Target, a B30.2/SPRY domain-containing protein from Pleurodeles waltl: MVLVSIVLFSVLGHIGADPRGGQNCTCLGRRCEVSETVLLDPDTASRWLVLSEGERRVRRSNVEQDIPDHFRKFNEACVLGRSGFSTGQHYWEVQLLQEGDGWSLGVASDTASLEEWVIEEPEAGVWVVARWGRKGQYVALTSLQATPLTLHEEPVRLGVHLDYEGGRLSLCNADTMEHLYTFTEAGFTDRVYPYLHLGLFAEMRLD

Starting binder, a nanobody: QVQLQESGGGLVQAGGSLRLSCAASGNIFSLFAMGWYRQAPGKEREFVAAITSDGDTYYADSVKGRFTISRDNAKNTVYLQMNSLKPEDTAVYYCASFMRGYWGQGTQVTVSS

A model of the two together, with the target as the first chain:
């Protein structure tokens, strides 16, 4: 009687793989969340950034863009995602089209753009992993003295996972499943947004 | 925290030269692209020159051939050699770190005709 139930359960376990679902949800263990579509917010985008492809693509310009001002617009080459989060778990991917002289990637509070310049540290409401310089030193910006990261492969696509209630932000190489860093006990108290900071000649695309 | 301190500005006649310096505090200077912006009265800040962490240089068209940016990582210092100065080069010159968004307080350059 019991053995028949076990056999039926194993037959029902097969589901055809999603063409994209067979890879790389693993920067957060075995759970696979559907990637969110993240659009960039032109109102926050620095005048040193050019948005394209329906606000999914961004590049660093060395010419200040002639665009309307906005009180949320960054002075540095930074931009927020259009949608912010104050609950739940969220996952998105960023493609590094050109790494340039470096970048920062993670989340920031909605007030990050109100300062004359951004302080990229958790106490200032900014949680990021960064690549510094063209030769690439990877760091987590955990304090004024960054925490060095050792990567086995240069990422082309980064995964970002936010667990708001858990106070966790995790970054990974979305292609190889290599974990880069997890911020724990982040203490999110405000709405947080996807956050990109582009160094010279950098270019990124949201998936 | 990184602090940037400009020096070397002043008054100079057209055709003259000045050398600006930007001293940076902190241990990570050699990792960042550094550069110069300028702001003339009543105008937006504009890019002047940049030097990457690898030593590649970039210039605004208006200064190519007249200005040279360089860096000395041992001294945490970026230089802007400005030759063949013109009255339109008159501005406050700001040193900047492009990746971390640090700015100096600016140094005035005035080129008399």
């Amino acid at each position: 009687m019991v053995l028949v139930s076990i056999v039926l359960f194993s037959v029902l376990g097969h589901i055809g793989a999603d063409p994209r679902g067979g890879q790389n949800c693993t920067c957060l263990g075995r759970r696979c969340e559907v990637s969110e579509t993240v659009l960039l917010d032109p109102d926050t985008a620095s005048r040193w950034l050019v948005l394209s492809e329906g606000e999914r693509r961004v590049r660093r310009s060395n010419v200040e863009q002639d665009i309307p001002d906005h009180f949320r617009k960054f002075n540095e080459a930074c931009v927020l995602g259009r949608s912010g989060f104050s609950t739940g778990q969220h996952y998105w991917e960023v493609q590094l089209l050109q790494e340039g002289d470096g970048w920062s990637l993670g989340v920031a509070s909605d007030t990050a753009s109100l300062e004359e310049w951004v302080i990229e540290e958790p106490e200032a409401g900014v949680w990021v992993v960064a690549r510094w310089g063209r030769k690439g030193q990877y760091v987590a910006l955990t304090s004024l003295q960054a925490t060095p990261l050792t990567l086995h492969e240069e990422p082309v696509r980064l995964g970002v996972h936010l667990d708001y209630e858990g106070g966790r932000l995790s970054l990974c190489n979305a292609d190889t499943m290599e974990h880069l860093y997890t911020f724990t006990e982040a203490g999110f108290t405000d709405r947080v947004y996807p956050y990109l900071h582009l160094g010279l000649f950098a270019e990124m695309r949201l998936d | 925290q990184v602090q940037l301190q400009e020096s070397g500005g002043g008054l100079v006649q057209a055709g003259g030269s000045l050398r600006l310096s930007c001293a940076a505090s902190g241990n990570i200077f050699s990792l960042f692209a550094m550069g110069w912006y300028r702001q003339a009265p009543g105008k937006e800040r504009e890019f002047v020159a940049a030097i990457t962490s690898d030593g590649d240089t970039y210039y605004a068209d208006s200064v190519k051939g007249r200005f040279t940016i360089s860096r000395d990582n041992a001294k945490n210092t970026v230089y802007l050699q400005m030759n063949s100065l013109k009255p339109e080069d008159t501005a406050v010159y700001y040193c900047a770190s492009f990746m971390r968004g640090y700015w100096g307080q600016g140094t005035q350059v005035t080129v008399s005709s």

The site spans strands and loops of the target, including W48, W117, W132, R134 and H197 to F201. Numbering is sequential along each chain, without antibody conventions. Every structure and effect on binding here comes from computation, not experiment. Each mutant is compared with the parent, the best design so far, and swaps are always in the binder.

## Positions 52 and 101

Problem: T52 in CDR2 grazes target D101 and R134, and G101 in CDR3 grazes target E76 and W117. Only improvements are worth keeping. Does T52->L with G101->I qualify?

Solution: It doesn't; predicted binding is flat. L52 packs against target R134 and F201, and I101 against W48, R60, E76 and A77, but the extra contact brings no net gain.

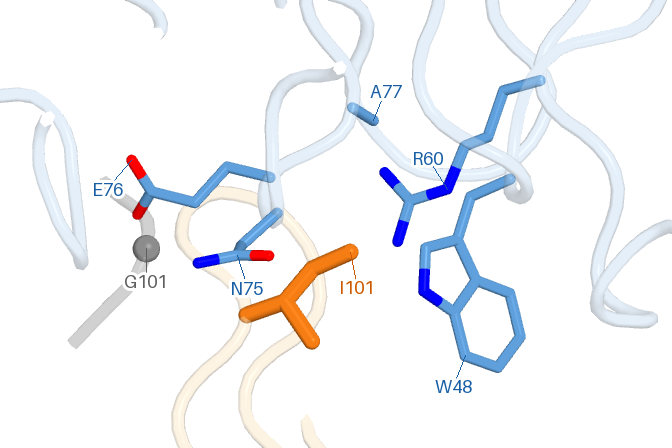
G101->I near target W48, R60 and E76, with the old side chain gray, the new orange and the target blue. Throughout, dashed lines are the polar contacts of just the one model drawn; the text goes by what most predictions agree on, which may be fewer bonds.

## Position 54

Problem: D54 in CDR2 rests against target R134. How would you describe the impact of D54->Q?

Solution: Negative, the prediction says, and no reliable pose emerges. Glutamine probably misses the negative charge that suits a neighbouring arginine.

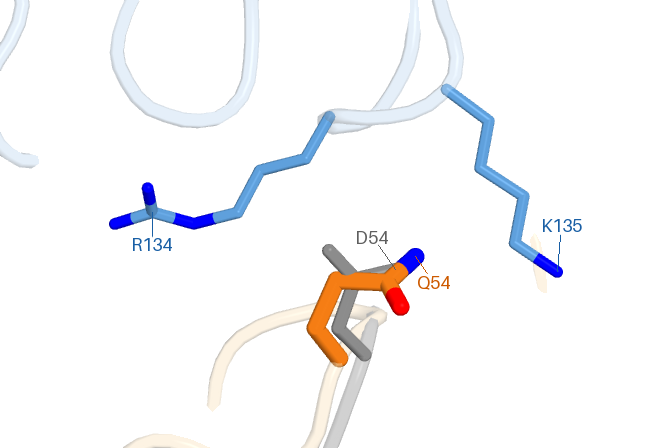
D54->Q beside target R134 and K135.

## Positions 31 and 52

Problem: L31 in CDR1 lies against target W132, while T52 skims target D101 and R134. How do L31->S and T52->P alter recognition?

Solution: Predicted recognition is about unchanged, so the parent stays. S31 still meets W132 and P52 skims D101, though binder A33 loses its backbone hydrogen bond to D101.

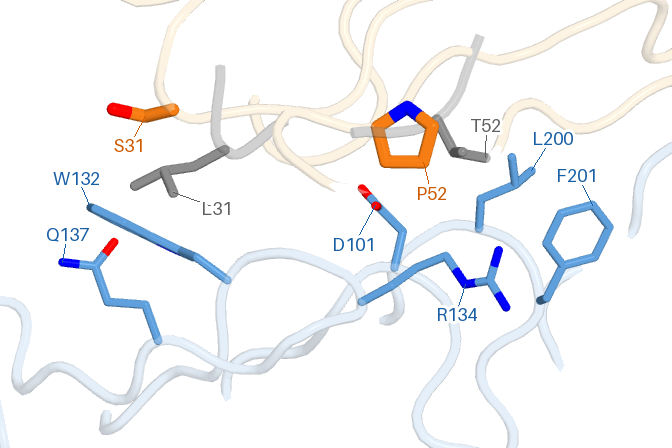
L31->S and T52->P near target W132, D101 and R134.

## Positions 50 and 101

Problem: A50 in CDR2 hardly reaches target L200, and G101 only brushes target E76 and W117. Does A50->M with G101->R earn a place?

Solution: It does; predicted binding rises, making this the parent. M50 packs on L200, R101 forms a salt bridge with E76, and binder R100 gains one with target E121. Charge pairing and hydrophobic contact may both help, but neither swap is tested alone.

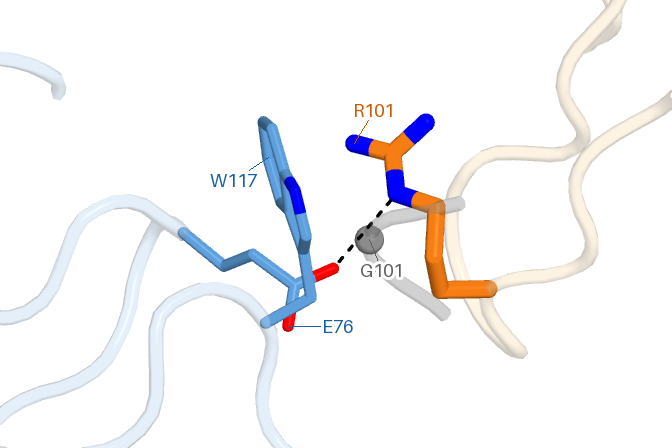
G101->R beside target E76 and W117.

## Position 100

Problem: R100 in CDR3 pairs with target E121, hydrogen-bonds to the backbone of E120 and leans on W132. What is the impact of R100->N?

Solution: Negative, in the model. N100 merely grazes target E76 and W117, and binder R101 loses its salt bridge. Asparagine probably lacks the reach and charge this acidic patch favors.

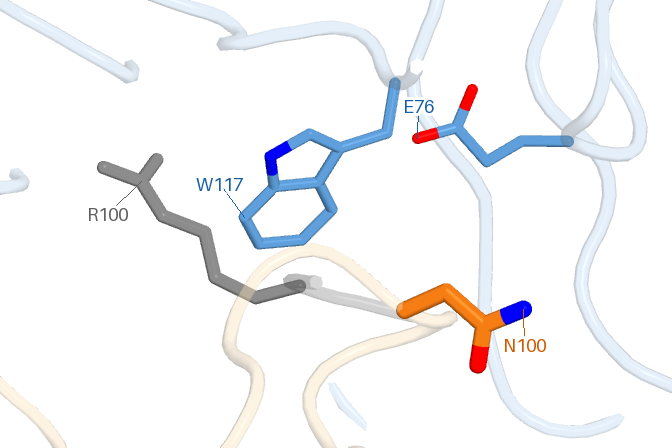
R100->N near target E76 and W117, with the parent laid onto the mutant's pose.

## Position 99

Problem: M99 in CDR3 nestles against target G102, W103, H197 and G199. How does M99->T alter recognition?

Solution: Predicted recognition worsens. The binder adopts a different pose, with T99 against target E121 and backbone-bonded to E120. A short, branched side chain probably cannot fill methionine's place.

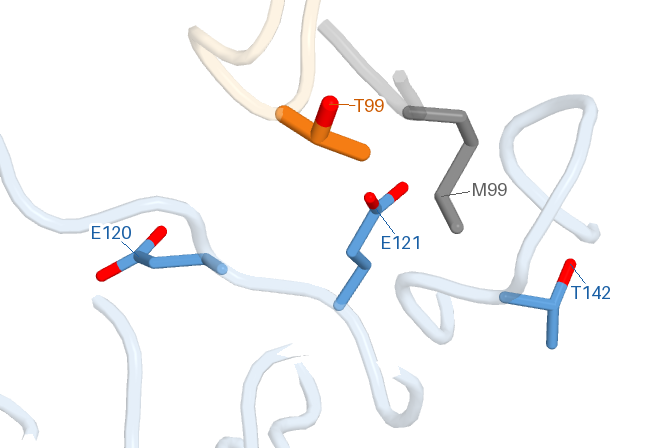
M99->T near target E120 and E121, with the parent laid onto the mutant's pose.

## Position 102

Problem: Y102 in CDR3 has no lasting contact with the target. Does Y102->F qualify as an improvement?

Solution: It doesn't; predicted binding drops sharply, with no dependable pose. Only a hydroxyl is removed, and the contacts don't explain the loss.

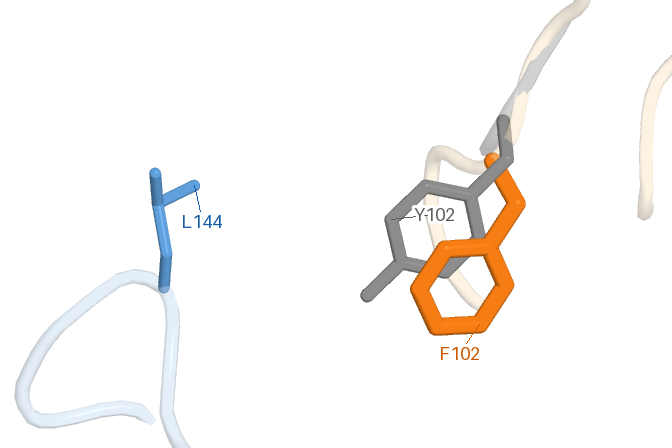
Y102->F near target L144.

## Positions 31 and 54

Problem: L31 now touches target Q137, and D54 has a salt bridge with target R134. How would you describe the impact of L31->R with D54->L?

Solution: Strongly negative, by prediction, and the pose becomes uncertain. Losing the acid is a plausible cause, as with D54->Q, though R31 may contribute.

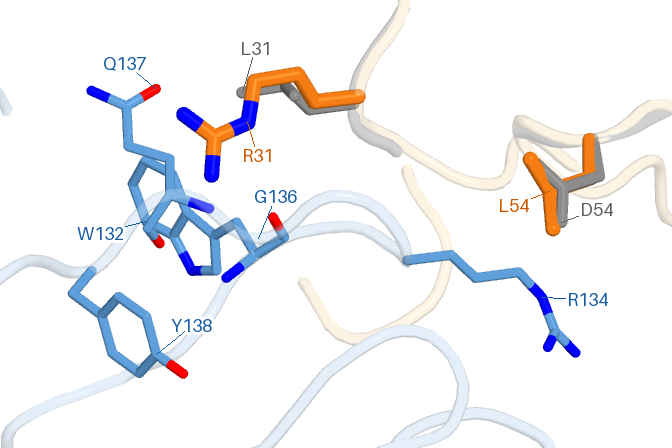
L31->R and D54->L near target W132, R134 and Q137, laid onto the parent's pose.

## Positions 58 and 102

Problem: Y58 in CDR2 packs against target F201, while Y102 has no steady partner. How do Y58->V and Y102->N alter recognition?

Solution: Modelled recognition worsens. V58 meets target N62 and L200 instead, and N102 still finds no partner. Either swap could be responsible, though position 102 has already proved sensitive.

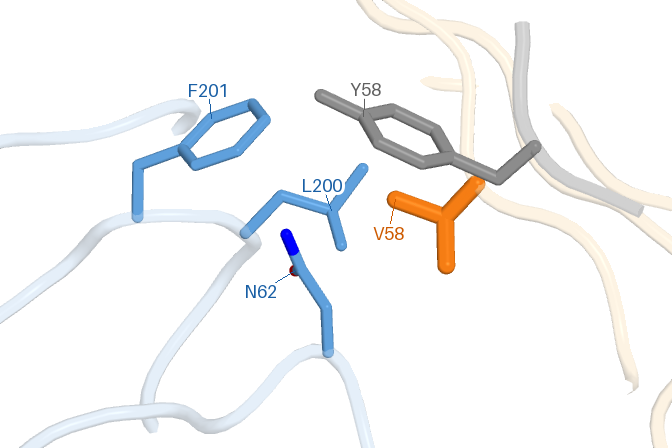
Y58->V near target N62, L200 and F201.

## Position 100 again

Problem: R100 engages target E120, E121 and W132. Is R100->H worth keeping?

Solution: No; predicted binding falls steeply, and no trustworthy pose appears. Histidine is shorter and mostly neutral, so, like asparagine, it probably cannot replace the salt bridge to E121.

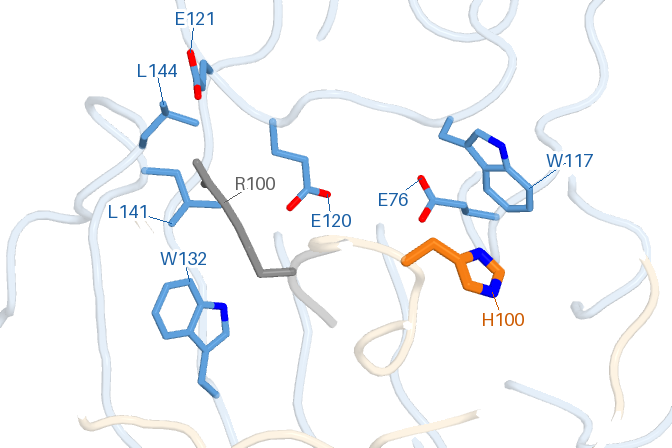
R100->H near target E120, E121 and W132, laid onto the parent's pose.

## Position 99 again

Problem: M99 sits among target G102, W103, H197 and G199. What is the impact of M99->F?

Solution: Negative, as computed. F99 keeps most of these partners but trades G199 for W132. Hydrophobicity alone seems insufficient; methionine's slender, flexible chain may fit better than a rigid ring.

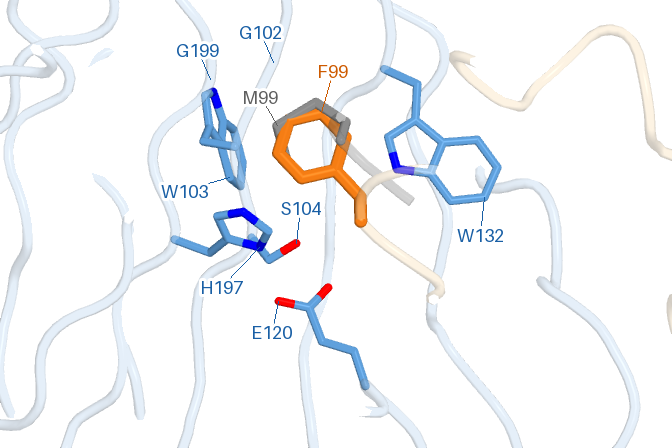
M99->F among target G102, W103, W132 and H197.

## Positions 53 and 99

Problem: S53 in CDR2 hydrogen-bonds to target D101, and M99 packs around target W103 and H197. How do S53->Q and M99->Q alter recognition?

Solution: Predicted recognition worsens greatly, leaving no credible pose. Glutamine may be too polar at 99 or too long at 53; this mutant cannot separate the two.

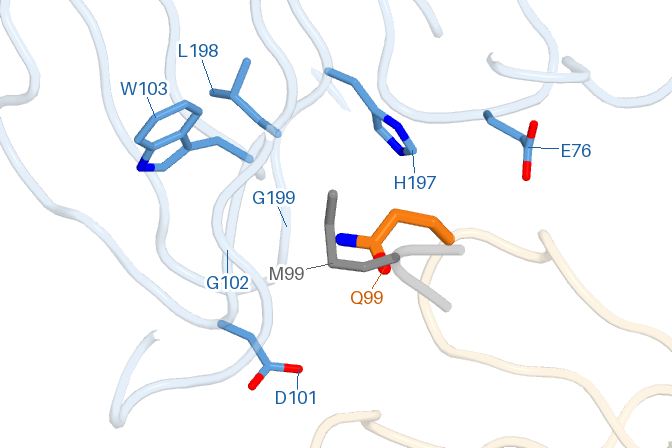
M99->Q near target W103, H197 and G199, laid onto the parent's pose.

## Position 53

Problem: S53 makes its hydrogen bond to target D101. Does S53->T qualify as an improvement?

Solution: It qualifies; predicted binding goes up, and this becomes the parent. T53 only brushes target D101 and R134, so contacts don't explain the gain. Its branch might steady the loop.

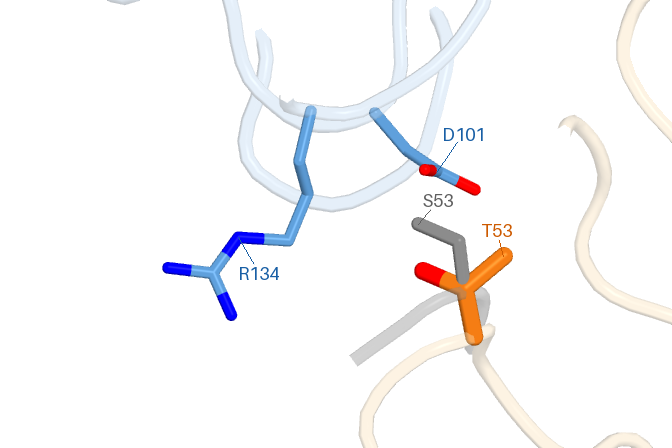
S53->T beside target D101 and R134.

## Positions 31 and 58

Problem: In this parent, L31 skims target W132, G133 and Q137, and Y58 rests on target N62. How would you describe the impact of L31->I with Y58->N?

Solution: Strongly positive, by prediction, and both swaps carry forward. I31 packs on W132. N58 hydrogen-bonds to the N62 backbone and touches target L200, while binder D56 gains contact with target F201. Snugger packing and the new bond may both contribute.

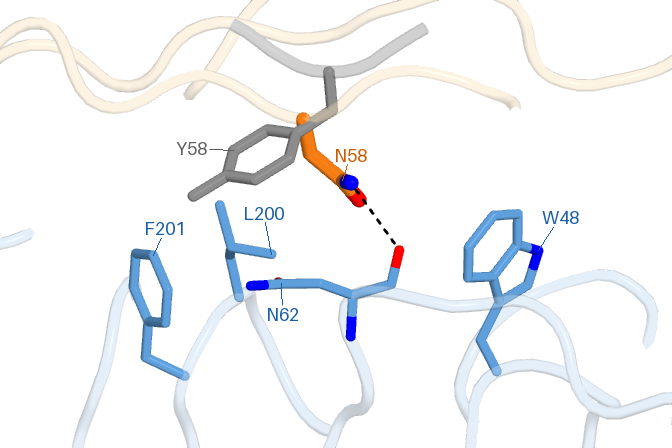
Y58->N among target W48, N62, L200 and F201.

## Position 32

Problem: F32 in CDR1 lies against target W132. How does F32->L alter recognition?

Solution: Modelled recognition worsens severely. L32 still touches W132, but the pose shifts and binder M99 loses target G199. The aromatic ring probably helps seat the binder.

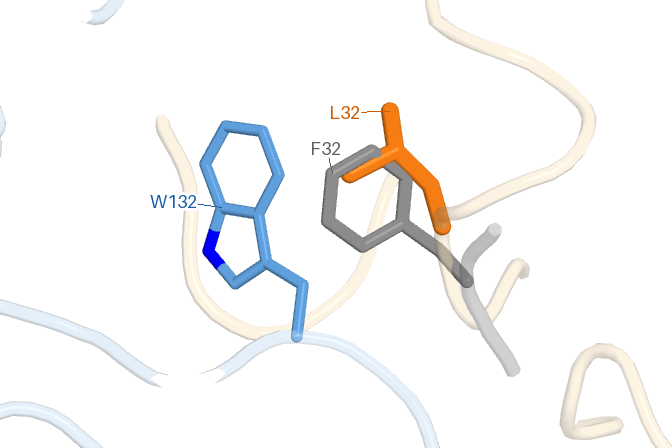
F32->L beside target W132.

## Position 31

Problem: I31 also packs against target W132. Does I31->F earn a place?

Solution: It doesn't; predicted binding goes down. F31 keeps W132 and adds target Q137 and a backbone hydrogen bond to G133. These contacts don't explain the decline, though the ring may be too bulky.

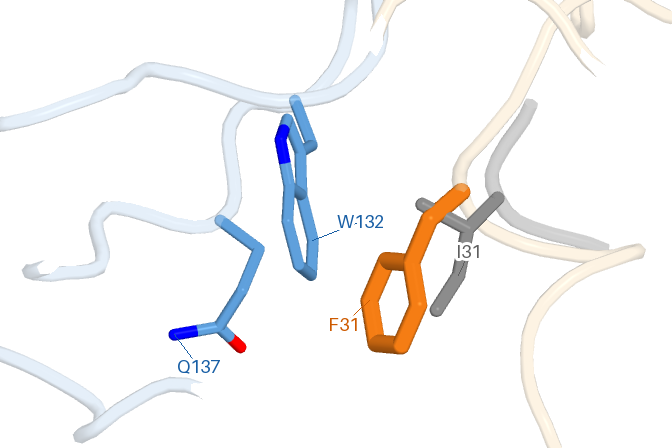
I31->F beside target W132 and Q137.

## Positions 52 and 53

Problem: T52 rests on target D101, and T53 grazes target R134. What is the impact of T52->S with T53->S?

Solution: Negative, in the model. S52 only skims target D101 and L200, and S53 skims D101 and R134. Undoing the helpful S53->T could suffice to explain this, so the effect at 52 is unclear.

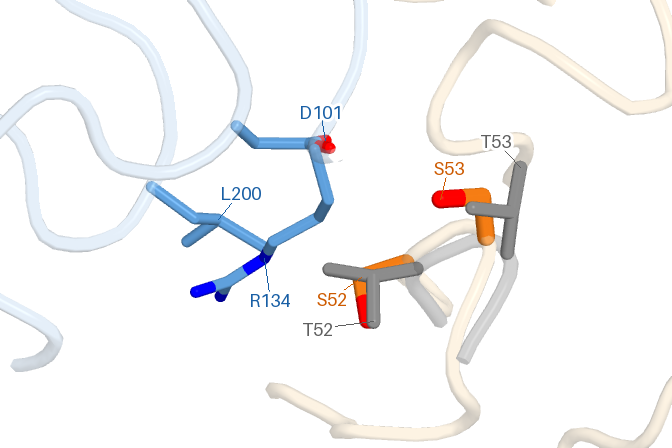
T52->S and T53->S near target D101, R134 and L200.

## Position 34

Problem: M34 in CDR1 makes no steady target contact. How does M34->I alter recognition?

Solution: Predicted recognition improves, and the swap is kept. I34 has no steady contact either, but binder N58 gains a hydrogen bond to target R60, and T52 meets target L200 as M50 leaves it. The effect is probably indirect, through the nanobody's own packing.

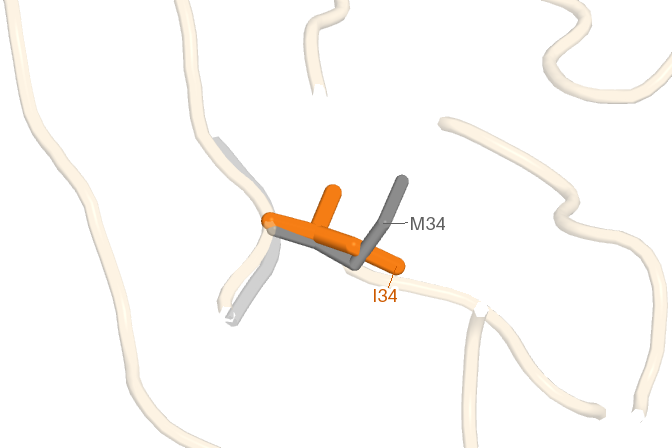
M34->I, with no target residue close enough to draw.

## What the target favors

The best design carries L31->I, M34->I, A50->M, S53->T, Y58->N and G101->R. It is predicted to bind far better than the start, with a confidently modelled interface.

Its sequence: QVQLQESGGGLVQAGGSLRLSCAASGNIFSIFAIGWYRQAPGKEREFVAMITTDGDTNYADSVKGRFTISRDNAKNTVYLQMNSLKPEDTAVYYCASFMRRYWGQGTQVTVSS

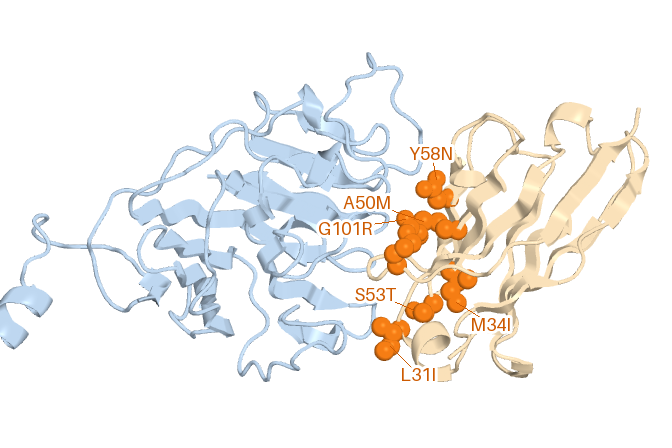
The final complex, with the target pale blue, the binder pale orange and changed side chains as orange spheres.

The predictions favor hydrophobic side chains of particular shapes: binder F32 and the compact I31 against target W132, and the flexible M99 against target W103 and H197 to G199. Binder framework residues add packing, with F47 on target W48 and Y37, R45 and W103 on target W117.

They also favor complementary charges: binder D54 and D56 at target R134, R100 at target E121, and R101 at target E76. A small polar N58 suits target R60 and N62, while T53 and I34 help despite little direct contact.

The changes to avoid, by these predictions, are removing the charge at 54 or 100, replacing M99 or the ring at 32, putting phenylalanine at 31, and altering Y102, which appears to matter without steadily touching the target.